# Changing a minibinder against a bacterial RelE-like toxin

The target is the RelE-like cytotoxic translational repressor of a bacterial toxin-antitoxin stability system.

Target sequence: MAYTSTVKYAPMSLVEMPEFTERAEELLSEEQCYELLTHIAQNPECGDVMPGTGGVRKLRWALAGKGKRGGARVIYYYHDRHMPILLITMYPKSAKRDLSQAEKNELKKLMPVLVTTYKSRRRGER

Starting binder sequence: MAEVLIYFEIKGEEYVVNYNTREVKPVDPDSEWGPASEVFGPEDRKVVDEALETAEIFVEAFLKKFPDERKRIVFPKTPPQ

Modelled complex:
Amino acid sequence: MAYTSTVKYAPMSLVEMPEFTERAEELLSEEQCYELLTHIAQNPECGDVMPGTGGVRKLRWALAGKGKRGGARVIYYYHDRHMPILLITMYPKSAKRDLSQAEKNELKKLMPVLVTTYKSRRRGER
Amino acid sequence: MAEVLIYFEIKGEEYVVNYNTREVKPVDPDSEWGPASEVFGPEDRKVVDEALETAEIFVEAFLKKFPDERKRIVFPKTPPQ
């Protein structure tokens, strides 16, 4: 199954940052993780933009096999189809309801730097 | 283990590469990690190299900008040098 979105710059569709990888291993089977990534790759704007983060999104995701225990929150960044989707972190609904203001401020500082650095390195444009 | 993983597609098939180990596998729970030379011919290995370069860009930008932030919301693993 293709969980990468169609992009002009094959092959880079999603990048897992270490926090995401660690949390996903705790919460999901490998197959369940691939299902999640496929959903995001096919629907990159499915999560809601979190105010104050520079465009970082939060997706609510059901934890299969847990029944009524609730879901998880997936924190990710989508800029456009020319840049891979960045998977930042994940946590169960029960453990944390929202990022702190400090965490949101750090994301707000980071996202423009990542976008600018990536686009400068890939295209050599200003 | 906290690792940087990059997902990409070659000829309609999905793969994942681990930035820290430089190993690759098909996106399939039953697949095993291995070196790109055992999975891909020379042309397809260029795609793997591009994926790894993208991960490096993200890791460099993050750690250069926020070296103390590994304790906060994003904890990228230090890439092999």

All structures and effects described here come from computed predictions, and none has been measured.

## 1. Y7F and I73L

What happens when the binder takes Y7F and I73L together? Y7, on its first strand, pairs backbones with target L14, hydrogen-bonds to E16, and packs against L14, E16, Y34 and L37. Binder I73, in the second helix, has no lasting contact with the target.

The pair is predicted to destabilize the complex greatly, so the starting design remains the current lead. The mutant cannot be placed reliably on the target. Phenylalanine lacks tyrosine's hydroxyl, making a lost bond to E16 a plausible cause, but the two changes are not tested separately.

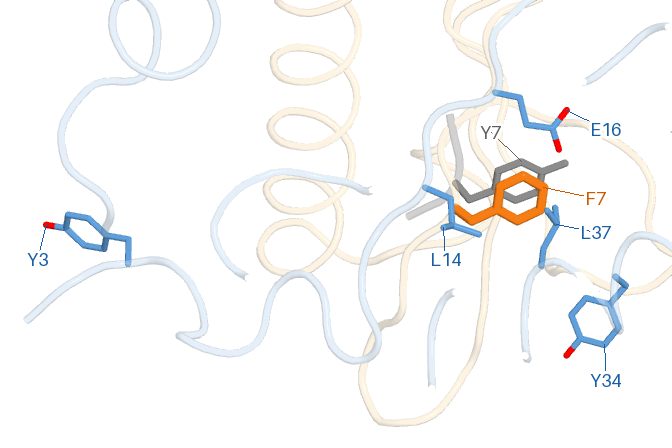
Y7F near target L14, E16, Y34 and L37, with the old side chain gray, the new one orange and target residues blue. Each close-up shows one of several predicted models, with close polar atoms joined by dashes; the text follows the consensus of the predictions, so the two can differ.

## 2. T54I

How does T54I fare in the binder's first helix? The threonine rests against target P84 and Y118.

Predicted stability stays about the same, and the change is not kept. I54 holds on to Y118 but leaves P84, while binder E50 gains a salt bridge to target R122. These differences may offset each other.

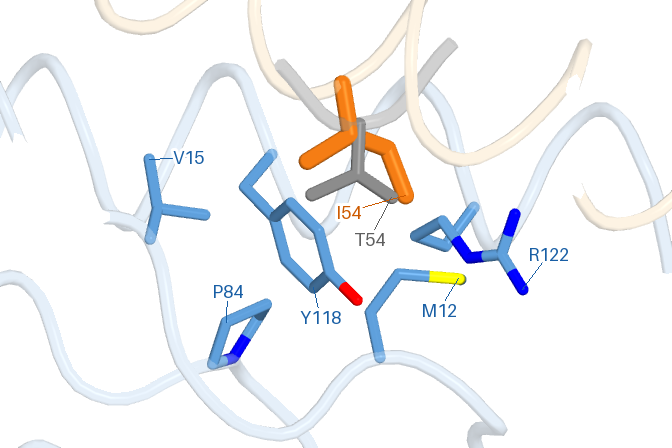
T54I with target residues including P84, Y118 and R122.

## 3. A2I

What does A2I do in the binder's N-terminal loop? The alanine's methyl group lies against P18, in a target helix.

This change is predicted to destabilize the complex severely and is discarded. No dependable binding arrangement emerges. A likely explanation is that the branched isoleucine needs more room than the loop has beside P18.

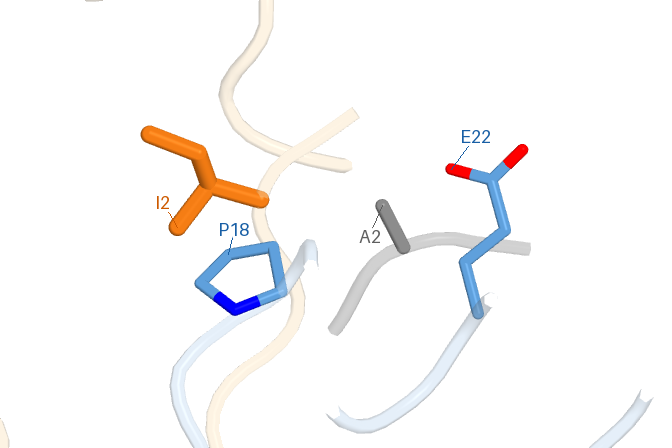
A2I near target P18 and E22, with the mutant laid onto the earlier design's pose.

## 4. I73R

What follows from I73R, which puts a positive charge in the binder's second helix? I73 makes no regular contact with the target.

The mutant is predicted to destabilize the complex, and the current lead stands. R73 finds no steady partner either, but the binder shifts. Its E3 loses a backbone hydrogen bond to target T21, its P29 leaves Y34, and its E53 approaches the like-charged E125, although F75 gains packing on I88 and L107. The effect is probably indirect, perhaps through the binder's own fold.

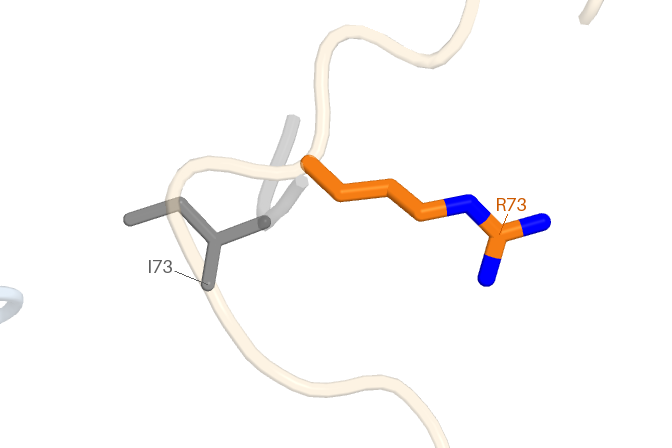
I73R, with the old binder laid onto the new pose and no target residue close enough to draw.

## 5. A2G

How does the complex respond to A2G? This removes the methyl group that the binder's N-terminal loop sets against target P18.

Glycine is predicted to stabilize the complex greatly, and this mutant becomes the current lead. The binder repositions, with G2 only grazing target P18 and E22. Together with A2I, this suggests that clearance or backbone freedom matters more here than side-chain packing.

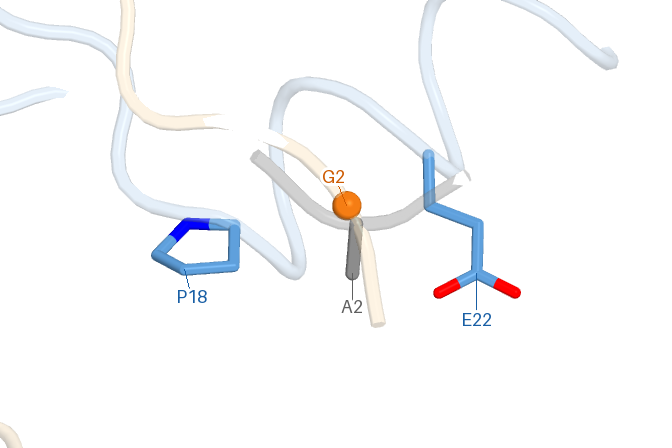
A2G beside target P18 and E22.

## 6. V4P and E53F

What do V4P and E53F do to the new lead? Binder V4, just before the first strand, packs against target P18. Binder E53, in the first helix, sits near another negative charge, target E125.

Together they are predicted to destabilize the complex, so neither is kept. P4 still meets P18, F53 only brushes R121, and binder M1 gains a backbone hydrogen bond to E22. However, binder F58 loses target V15, and binder A61 loses L114. That lost hydrophobic packing may outweigh removing the charge repulsion, though neither change can be blamed individually.

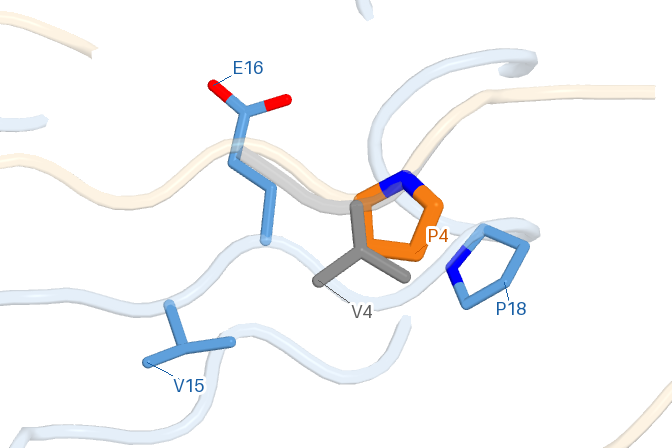
V4P with target V15, E16 and P18.

## 7. F75N

What is the effect of F75N, a swap from aromatic to polar in the binder's C-terminal loop? F75 leans on T89, in a target strand.

The predicted stability is essentially unchanged, and the current lead keeps F75. The binder shifts, and N75 has no persistent contact. The ring's packing on T89 therefore seems dispensable in this design.

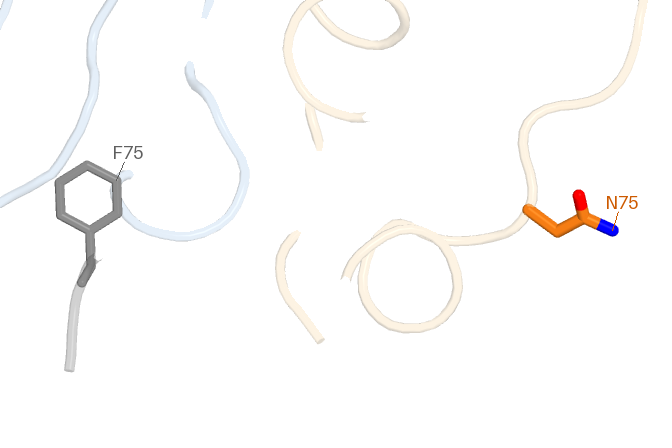
F75N, with the old binder laid onto the new pose and no target residue near enough to show.

## 8. E9P

What comes of E9P in the binder's first strand? The glutamate packs against P11, in a target loop.

The change is predicted to leave the complex about as stable as before and is not adopted. P9 also packs against P11. Proline cannot donate a backbone hydrogen bond, but this position apparently needs neither that bond nor a charge.

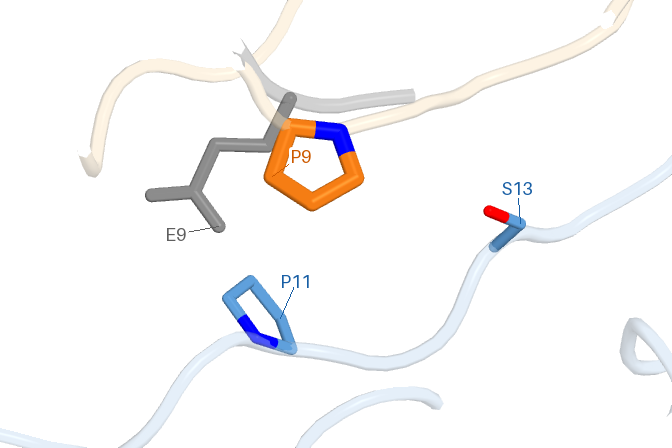
E9P near target P11 and S13.

## 9. E3D and A61V

How do E3D and A61V perform together? Binder E3, in the N-terminal loop, makes a backbone hydrogen bond to target T21. Binder A61, in the first helix, touches target L114.

The pair is predicted to stabilize the complex, and both changes join A2G in the current lead. D3 keeps the bond to T21, while V61 spreads across target V113, L114 and T117. Elsewhere, binder G2 gains a backbone-to-backbone hydrogen bond with P18, V4 reaches M17, and F62 reaches L86. Valine plausibly covers the largely nonpolar helix face better, and aspartate may help the loop settle, but their shares cannot be separated.

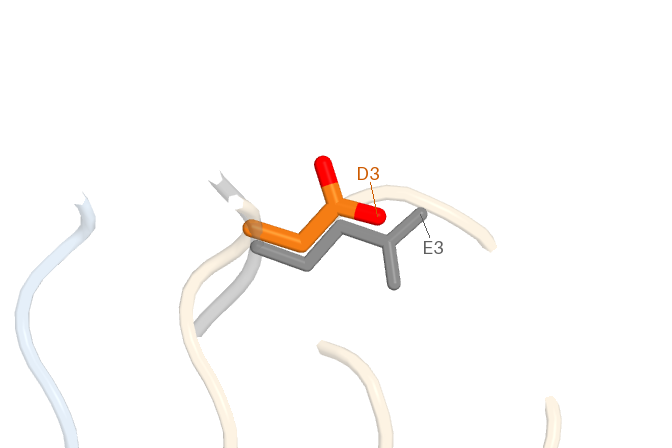
E3D, with no target residue close enough to draw.

## 10. E9P

What does E9P do in this updated lead? Binder E9 still lies against target P11.

Again the predicted effect is neutral, and E9 stays. Proline preserves the P11 contact, while binder F75 loses target L99. This fits the idea that F75's packing contributes little.

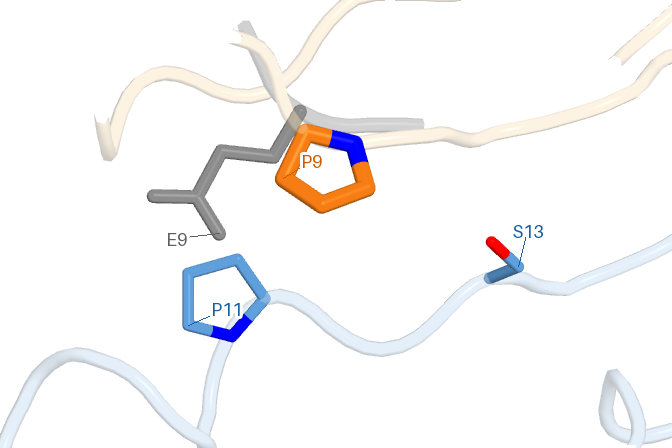
E9P in the updated lead, beside target P11 and S13.

## 11. E14L and T54I

What results from combining E14L with T54I? Binder E14, on the second strand, has no steady target contact in the current lead. Binder T54 packs against target P84 and Y118.

The complex is predicted to be about equally stable, so both changes are set aside. L14 remains without a partner. I54 keeps both contacts and adds R122, with which binder E50 also packs and forms a salt bridge. Binder F62 loses target L107, which may cancel those gains.

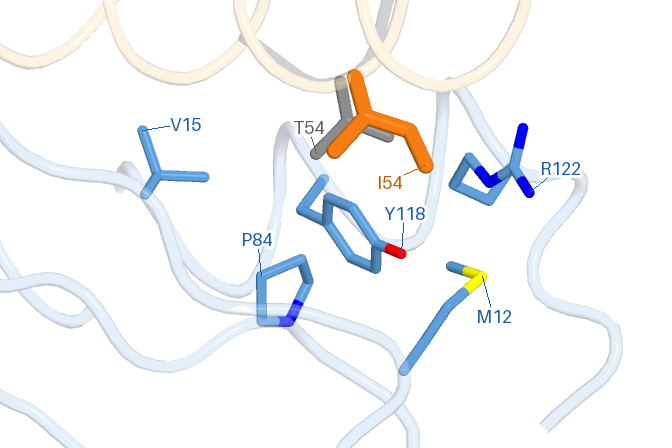
T54I among target residues including P84, Y118 and R122.

## 12. E9P and R72H

How does E9P behave alongside R72H? Binder E9 contacts target P11, and binder R72, in the second helix, only skims target E103 and E106.

No real difference in stability is predicted, and the current lead is retained. P9 now just grazes S13, and H72 has no lasting contact. Although arginine complements those glutamates in charge, its contact was probably too faint to be missed.

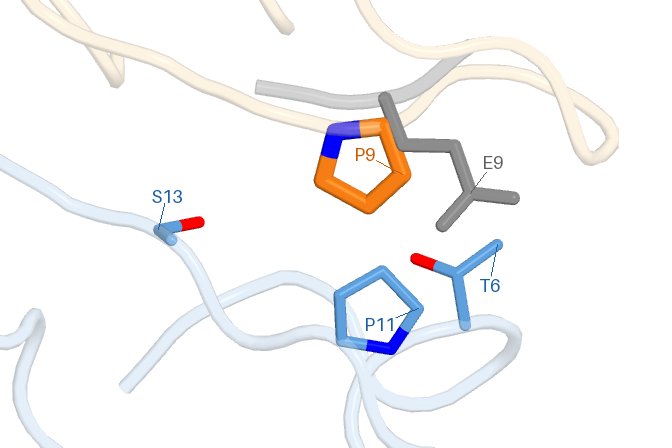
E9P with target T6, P11 and S13.

## 13. T54I

What does T54I do alone in the current lead? The binder's threonine sits against target P84 and Y118.

Predicted stability holds level, and threonine stays. I54 touches P84, Y118 and R122, while binder F75 loses L99. Across these mutants, the site seems to accept either branched side chain without rewarding the more hydrophobic one.

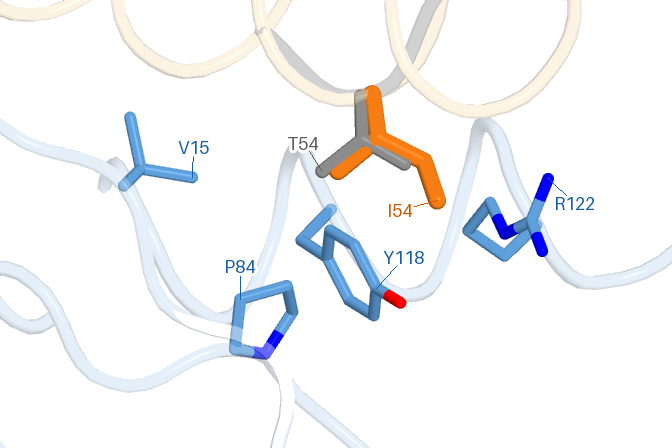
T54I near target V15, P84, Y118 and R122.

## 14. M1Q

What happens with M1Q at the binder's very first residue? The methionine packs against target P18.

This mutant is predicted neither to stabilize nor to destabilize the complex appreciably, and it is not carried forward. Q1 keeps the P18 contact and adds a backbone hydrogen bond to E22, while binder F62 loses L107. A bond at a mobile chain end may be worth little.

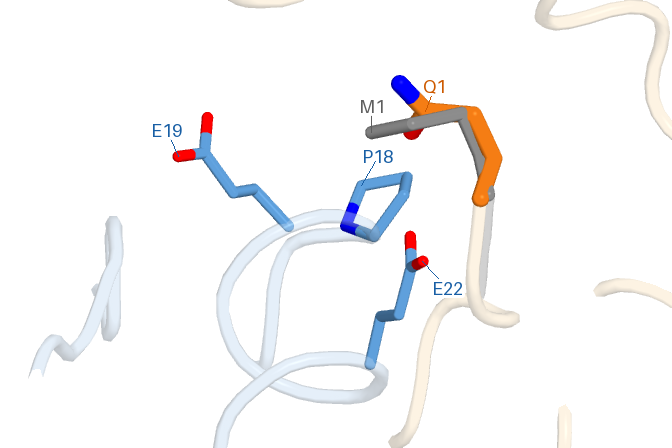
M1Q with target P18, E19 and E22.

## 15. V4H

How does V4H affect the complex? Binder V4 packs against target M17 and P18, just ahead of the paired strands.

Histidine is predicted to destabilize the complex sharply, so valine remains. The mutant has no trustworthy placement on the target. The larger, polar ring probably fits this nonpolar spot poorly, whereas the compact proline tried earlier at least preserved the P18 contact.

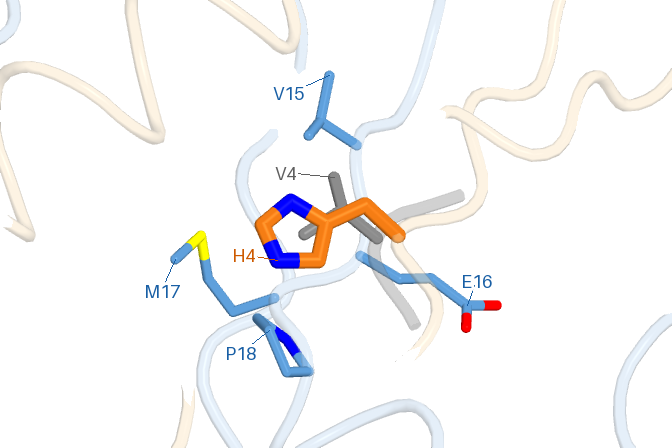
V4H beside target V15, E16, M17 and P18.

## 16. E69L

What is the result of E69L in the binder's second helix? E69 lies close to the like-charged target E106.

The predicted stability hardly moves, and the current lead is unchanged. L69 removes the charge pairing and packs against target E103, E106 and L107, while binder V61 gains L110. But binder F62 loses L107 and M111, and F75 loses T89. The mutant seems to trade one set of contacts for another.

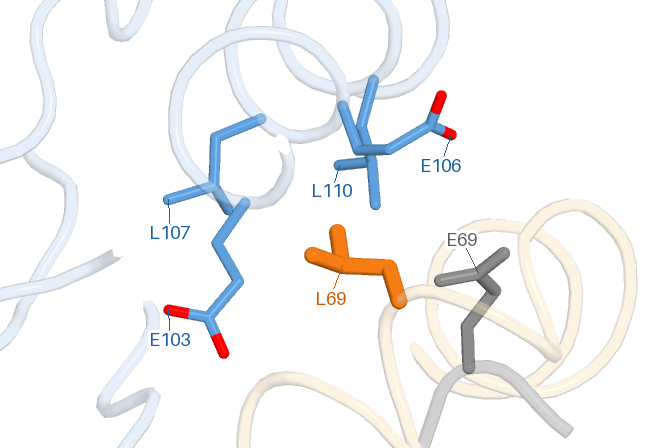
E69L with target E103, E106, L107 and L110.

## 17. E50D and T78S

What do two shorter side chains, E50D and T78S, bring? Binder E50, in the first helix, lightly touches target R122. Binder T78, in the C-terminal loop, has no regular partner.

The pair is predicted to make little difference to stability and is not kept. D50 forms a salt bridge with R122, and S78 grazes R97. Binder K65 gains target L110, while binder L63 loses M17. As in earlier mutants, a bridge to R122 accompanies no net gain, perhaps because water competes for the charges.

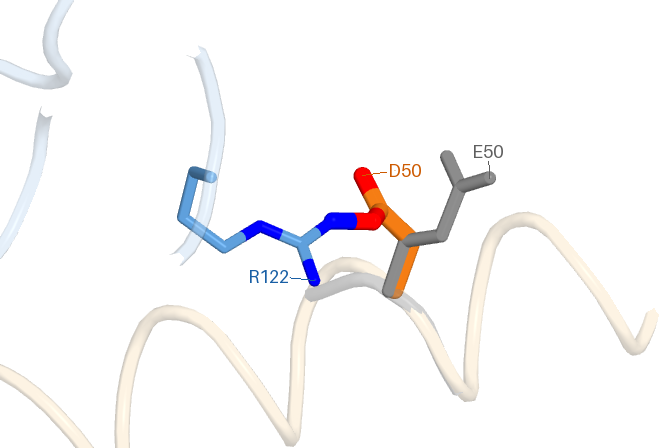
E50D beside target R122.

## The best design and what the target wants

The best design carries A2G, E3D and A61V, and is predicted to form a far more stable complex than the starting binder.

Final binder sequence: MGDVLIYFEIKGEEYVVNYNTREVKPVDPDSEWGPASEVFGPEDRKVVDEALETAEIFVEVFLKKFPDERKRIVFPKTPPQ

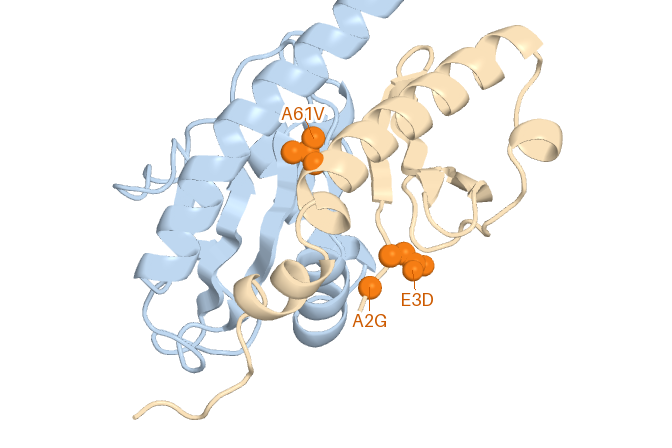
The whole final complex, with the target pale blue, the binder pale orange and side chains that differ from the start as orange spheres.

The predictions favor a close-fitting N-terminal loop along target M17, P18 and T21, with glycine at binder position 2 and a compact nonpolar valine at position 4. Binder L5 and Y7 then pair backbones with target E16 and L14. Y7 also packs against Y34 and L37, and its hydrogen bond to E16 is probably worth preserving. Nearby, binder K25 bridges to target E30, while V27 and P29 cover Y34, though these positions go untested.

On the binder's first helix, the modelled interface relies on hydrophobic side chains. I57 and V61 meet the target helix spanning V113 to R121, and the rings of F58 and F62 cover a patch including L86, L110 and L114. Of these, only position 61 is varied, and valine there is favored in combination with D3.

The predictions argue against isoleucine at binder position 2, histidine at 4 and arginine at 73, and against the pairs Y7F with I73L and V4P with E53F. The changes tried at positions 1, 9, 14, 50, 54, 69, 72, 75 and 78 are tolerated but bring no predicted gain, even when they add a contact or remove a charge repulsion.